Reading the interface between a minibinder and an addiction module antidote protein

The surface covered by the binder was a largely helical stretch in the N-terminal half of the target, an addiction module antidote protein. It presented tyrosines, leucines and alanines, with several glutamates alongside. The structures and binding effects described here are estimates from a prediction model, not measured results.

Target sequence: MKKSVSYKDYLSKSLKDPSAAAEYLNAALEEGNEAFTLALKDVVKALGGSVSHIASQANLNRESLYKTLSVKGNPHLRGLNAIIKSLGLQLHITPRP

Starting binder sequence: SPMAEAVEQRLLEYLLAGKLAEGVEYLGKEVEKLEATLANAEDTEESRTQNFDLMNMRISLKSFQAIKARLDAQ

Backbone model:
Amino acid sequence: MKKSVSYKDYLSKSLKDPSAAAEYLNAALEEGNEAFTLALKDVVKALGGSVSHIASQANLNRESLYKTLSVKGNPHLRGLNAIIKSLGLQLHITPRP
Amino acid sequence: SPMAEAVEQRLLEYLLAGKLAEGVEYLGKEVEKLEATLANAEDTEESRTQNFDLMNMRISLKSFQAIKARLDAQ
Repeated sequence: MKKSVSYKDYLSKSLKDPSAAAEYLNAALEEGNEAFTLALKDVVKALGGSVSHIASQANLNRESLYKTLSVKGNPHLRGLNAIIKSLGLQLHITPRP
Repeated sequence: SPMAEAVEQRLLEYLLAGKLAEGVEYLGKEVEKLEATLANAEDTEESRTQNFDLMNMRISLKSFQAIKARLDAQ
């Protein structure tokens, strides 16, 4: 059964480019933690397939990953780094301008 | 958030009409309006709600720009 293509479906196609995903996440992080969490959910959908797969790769249980990806998520650094690494991405620190 | 969903629906309309540049301009202007409203605003429940809306609009703008970049490259 065919479903209508949504805005999020178009976004997912664009975020399959890892460079685009990284830029999107970095832009969202500048807006704050809630923005970053929302953007991370979009990137997980585009690059990671499913929450269960990402949880397995990051050695997290499903509930912990789901909580991390919620609007009010507040991952500890180890968990965040594991998710980012499982997506084929890497965290970097750069000086502020 | 209802604001974020409304913005995404409006952007989808621009996307389906082939009006990608117009969609960027639309949301860019809405962001600027809200930024101006919030400049020097006091910390109230209303201003906190508007700041959350501004955050969602900025993310939607970035997401739409990502879509536009991909489609323009085709």

The 74-residue binder used its first and third helices. From helix 1, E8, L11, L12 and L15 lay against target Y7 or Y10. Helix 3, from M55 to R70, ran across target Y7, L11, Y24, A27, E31 and A35. Each variant was made from the current lead, initially this starting design, and compared with it. Mutations always refer to the binder.

Introducing I59L/I67T was predicted to lower binding. In helix 3, I59 had rested on target A35, whereas leucine met Y24 and A28. I67 had covered target Y7, Y10 and L11, but threonine found no lasting partner, and binder L12 also lost its hold on Y7 and Y10. Uncovering these hydrophobic side chains may have been costly, although the two mutations could not be judged separately.

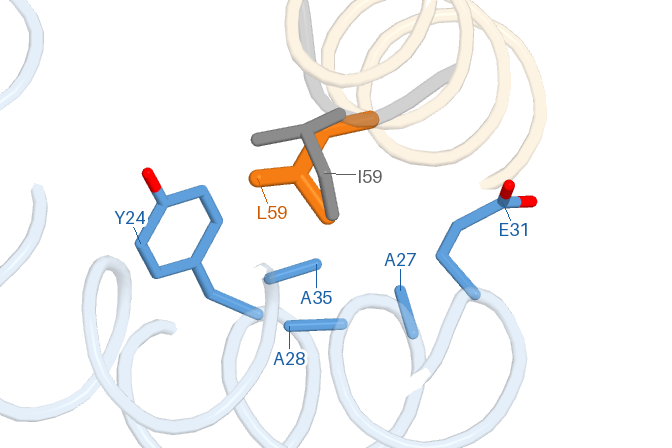
I59L beside target Y24, A27, A28, E31 and A35, with the old side chain gray, the new one orange and target residues blue. The close-ups each come from a single predicted structure, whose polar contacts are dashed; only those that persist from model to model count as bonds in the text.

Upon L16V, the modelled complex formed about as readily. L16, in helix 1, only grazed target Y10, and the shorter valine made no persistent contact. There was apparently little to lose, and the lead was unchanged.

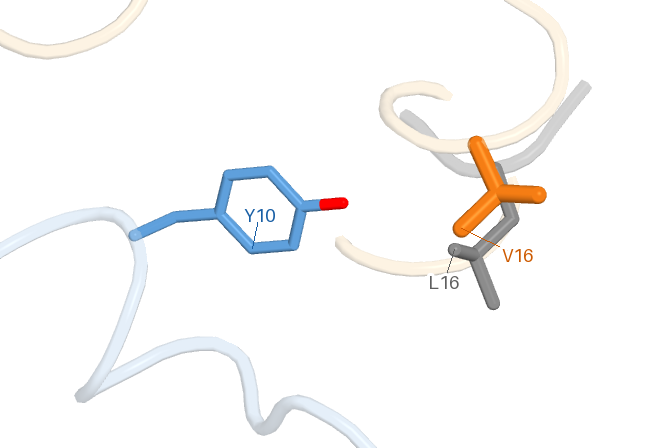
L16V near target Y10.

Where Q65K/A66Y was made, predicted affinity fell steeply. In helix 3, Q65 had no regular partner and A66 just brushed target L11 and S14. The variant could not be placed with confidence, so its contacts were unknown. A bulky ring at 66 may have crowded the interface, but the lysine could also have contributed.

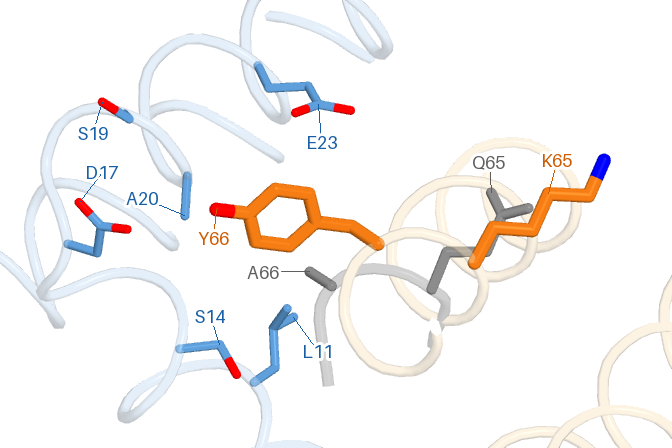
Q65K/A66Y with target L11, S14, D17, S19, A20 and E23.

M55Y/R70W, compared with the current lead, was predicted to reduce affinity greatly. Early in helix 3, M55 had touched target E34 and A35, while tyrosine reached E34, L38 and V71. At the far end, tryptophan lay against target S14, D17 and A20, giving up the hydrogen bond from R70 to S14. Both rings found partners, yet these contacts did not explain so large a loss.

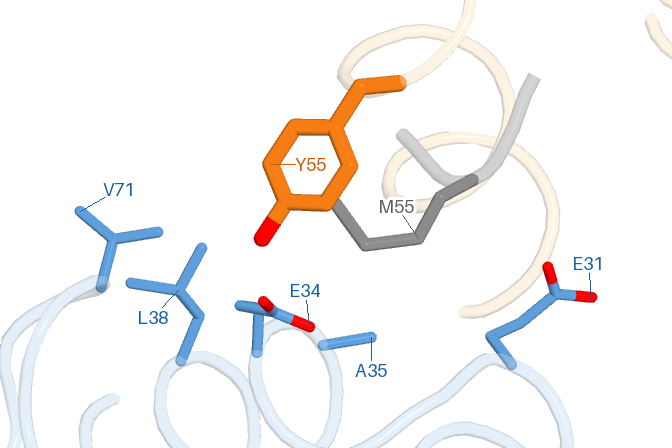
M55Y among target E31, E34, A35, L38 and V71.

Introducing L12Y was expected to lower binding sharply. L12 had sat against target Y7 and Y10, and with tyrosine there the model gave no reliable arrangement. The spot probably suited a compact aliphatic side chain better than a long, rigid ring with a polar tip.

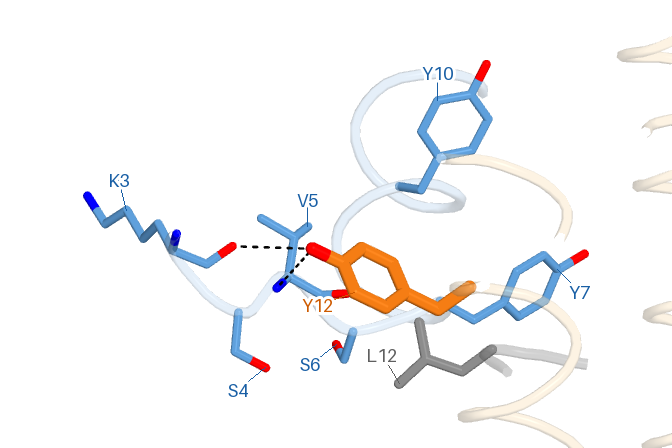
L12Y beside the target stretch from K3 to Y7, and Y10.

Upon S63Q, the complex was predicted to form far less readily. S63, midway along helix 3, had donated or accepted a hydrogen bond with target Y7 while nestling among Y7, L11 and Y24. Glutamine can also hydrogen-bond, but the variant had no dependable binding geometry, suggesting too little room for it.

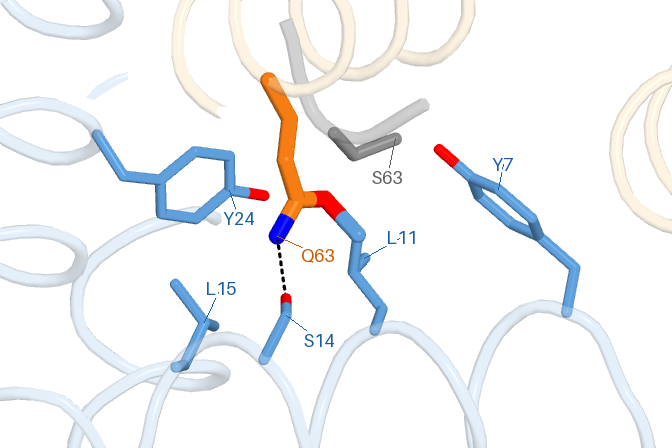
S63Q with target Y7, L11, S14, L15 and Y24.

Where A66R was made, predicted affinity climbed. Alanine had scarcely reached the target, whereas arginine formed salt bridges with target E23 and E30 and lay along N26 and A27. A long, flexible side chain can rest on a helix while keeping its charge near water. The binder also shifted: its F52 reached target L38, and its R58 lost the salt bridge to target E31. The gain may therefore have reflected the new placement as well as charge pairing. This variant became the current lead.

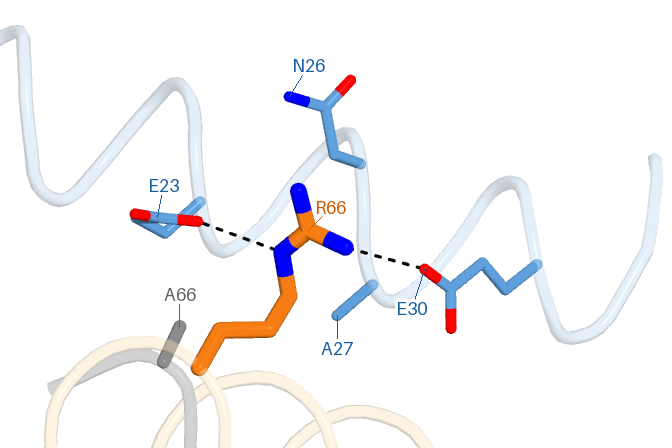
A66R with target E23, N26, A27 and E30, the old binder overlaid on the new pose.

S63I, compared with the current lead, was predicted to reduce affinity severely. Like serine, isoleucine touched target Y24, but binder L15 lost target Y7 and binder I67 lost target E23. With a polar and a hydrophobic replacement both faring badly, size seemed the likely problem at 63.

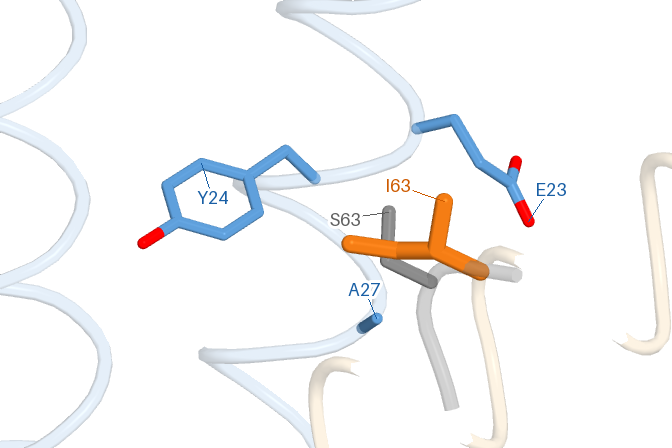
S63I facing target E23, Y24 and A27.

Introducing I59M was expected to lower binding greatly. In the shifted lead, I59 spanned target Y24, A28 and A35. Methionine kept Y24 and A28 but not A35, and binder S60 lost its hydrogen bond to target Y7. Hydrophobicity alone was apparently insufficient, and the branched shape of isoleucine may have fitted this patch better.

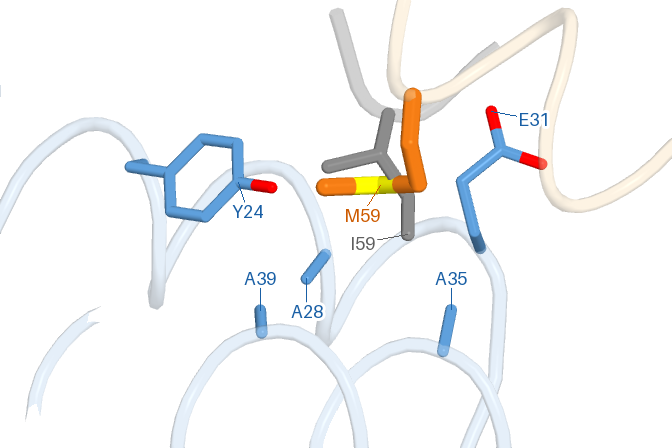
I59M with target Y24, A28, E31, A35 and A39.

Upon R66H, the modelled complex formed less readily. The salt bridges to target E23 and E30 disappeared, and histidine settled against target L15, A20 and Y24 in an altered pose. Its short, mostly uncharged ring was probably less suited to lying along the polar face of that helix.

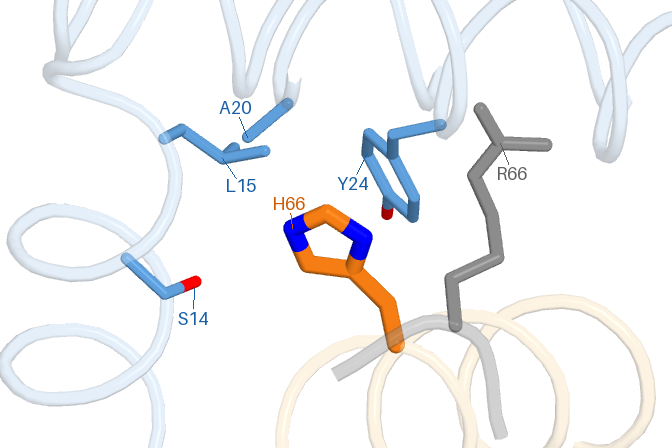
R66H with target S14, L15, A20 and Y24, the old binder overlaid on the new pose.

Where L16V/I59S was made, computed affinity dropped a long way, and no trustworthy pose emerged. L16 had by now come to rest on target Y10, and I59 covered Y24, A28 and A35. Since L16V alone had been tolerated, a small polar serine on that hydrophobic patch was the likelier cause, though the earlier test preceded the shift.

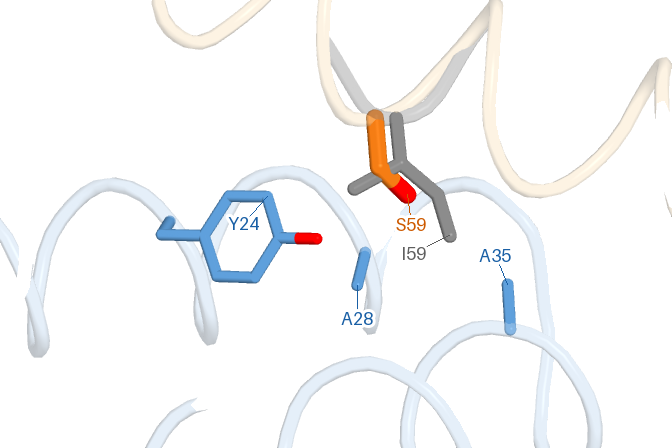
I59S opposite target Y24, A28 and A35.

L12R/I59A, compared with the current lead, was predicted to reduce affinity drastically. L12 had lain against target V5, S6, Y7 and Y10, and I59 against Y24, A28 and A35. The variant's position on the target was uncertain. One mutation put a charge into a hydrophobic contact and the other removed most of a side chain, so either could have been responsible.

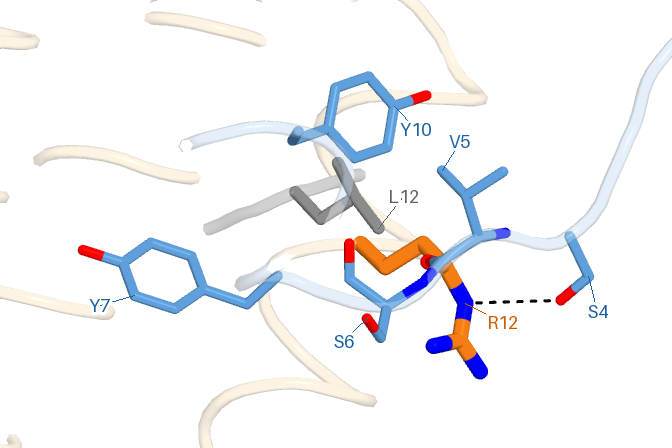
L12R beside target S4, V5, S6, Y7 and Y10.

Introducing S60F/F64Y was predicted to raise binding. These positions lay one turn apart on helix 3. S60 had hydrogen-bonded to target Y7, whereas phenylalanine packed against Y7, L11 and Y24. Tyrosine at 64 kept the contact F64 had made with target Y7 and added a hydrogen bond to it. The pair plausibly buried more hydrophobic surface while retaining a polar partner for Y7, though neither mutation was tested alone. Both were carried forward with A66R.

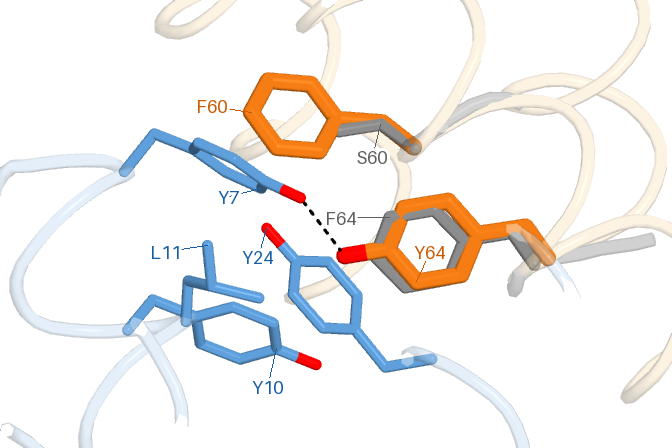
S60F/F64Y with target Y7, Y10, L11 and Y24.

Upon G23A, the complex was predicted to form about as readily. Neither side chain at this helix 2 position engaged the target, though binder L15 regained contact with target Y7. Alanine generally favors helices more than glycine does, but no clear benefit appeared and the mutation was not kept.

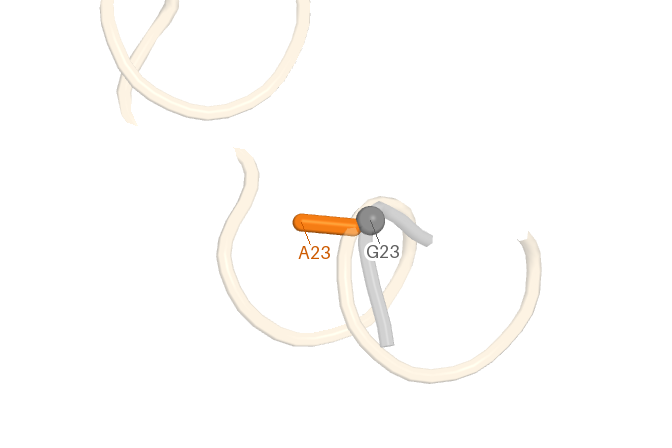
G23A, with no target residue near enough to be drawn.

Where I67R was made, predicted affinity rose. I67, once seated on hydrophobic residues, no longer had a consistent partner. Arginine lay against target E23 and formed a salt bridge with it, while binder R66 gave up its own bridge to E23. Binder S63 also gained a hydrogen bond to the backbone of target Y24. An idle side chain had apparently become useful, and this variant became the current lead.

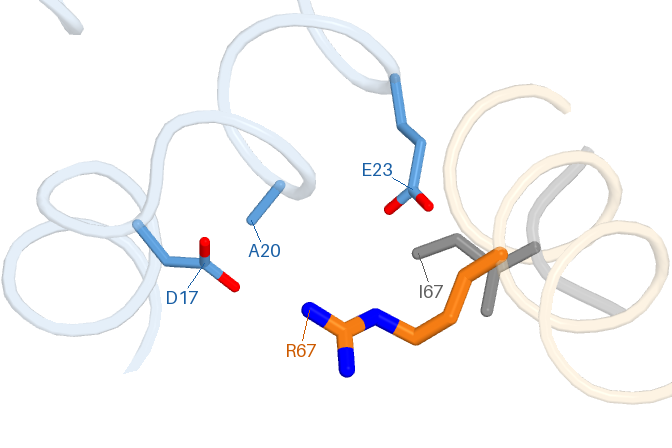
I67R near target D17, A20 and E23.

E8D, compared with the current lead, was predicted to reduce affinity greatly. Both side chains at this helix 1 position touched target Y7 and carried the same charge, so the contacts did not explain the result. Aspartate's shorter reach or weaker helix preference may have mattered.

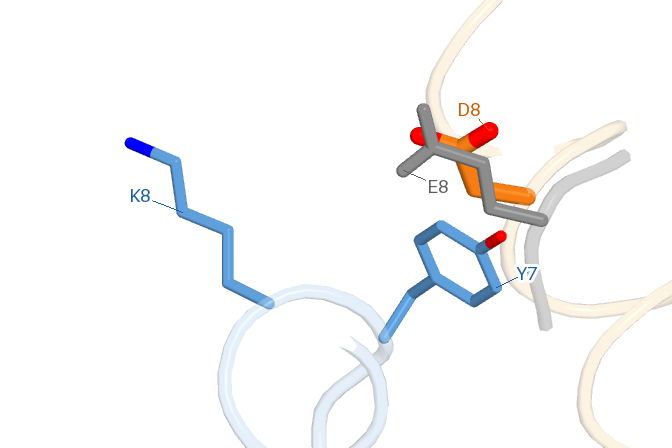
E8D beside target Y7 and K8.

Introducing R66E was predicted to leave binding roughly intact. R66 had touched target E23 and N26 and formed a salt bridge with E30, whereas glutamate kept only the contact with E23. Binder K62 lost its bridges to target E30 and E31, while binder M55, I59 and R70 found new contacts. Positive charge at 66 was thus apparently dispensable with R67 present, and a flexible polar side chain may have sufficed. The lead was unchanged.

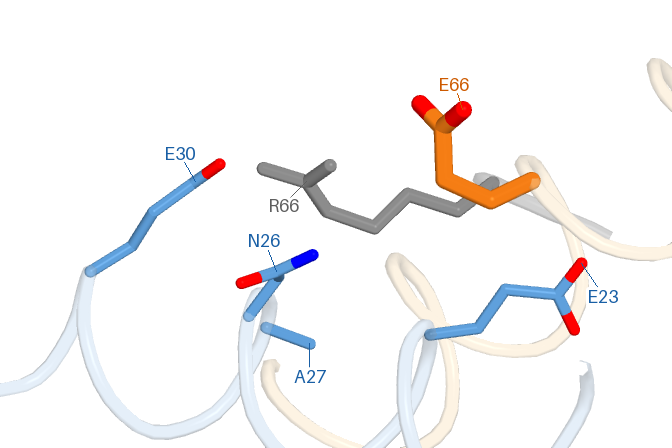
R66E with target E23, N26, A27 and E30.

The best design overall carried S60F/F64Y/A66R/I67R. It was predicted to bind far better than the start, with a confidently modelled interface.

Final binder sequence: SPMAEAVEQRLLEYLLAGKLAEGVEYLGKEVEKLEATLANAEDTEESRTQNFDLMNMRIFLKSYQRRKARLDAQ

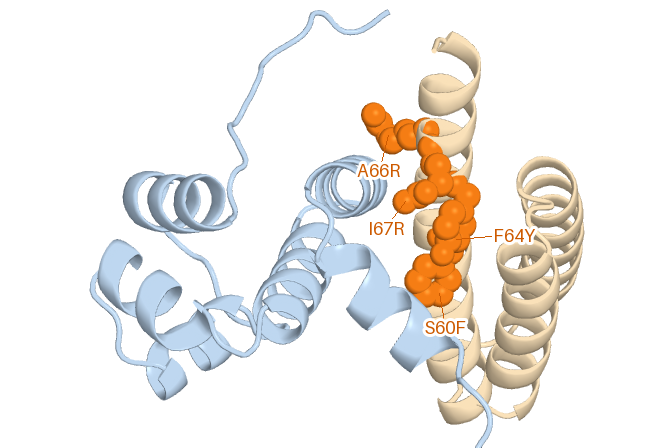
The whole final complex, with the target pale blue, the binder pale orange and side chains that differ from the start as orange spheres.

Taken together, the predictions favored a closely fitted hydrophobic center. Target Y7 and Y10 were covered from helix 1 by binder E8, L11, L12, L15 and L16, with glutamate preferred to aspartate at 8 and leucine to tyrosine at 12. On helix 3, they favored isoleucine at 59 against target Y24 and A28, a small serine at 63, and the aromatic pair F60 and Y64 around target Y7.

At the acidic edge formed by target E23, E30 and E31, the predictions favored long, charged side chains, with binder R67 and R70 paired to E23, K62 to E30 and E31, and R66 to E30, although glutamate at 66 did about as well. They argued against enlarging 63, replacing I59, shortening E8 or placing histidine at 66. Variants with large rings at 12, at 66, or at 55 and 70 together also fared poorly, so added bulk appeared useful only where the target had room for it.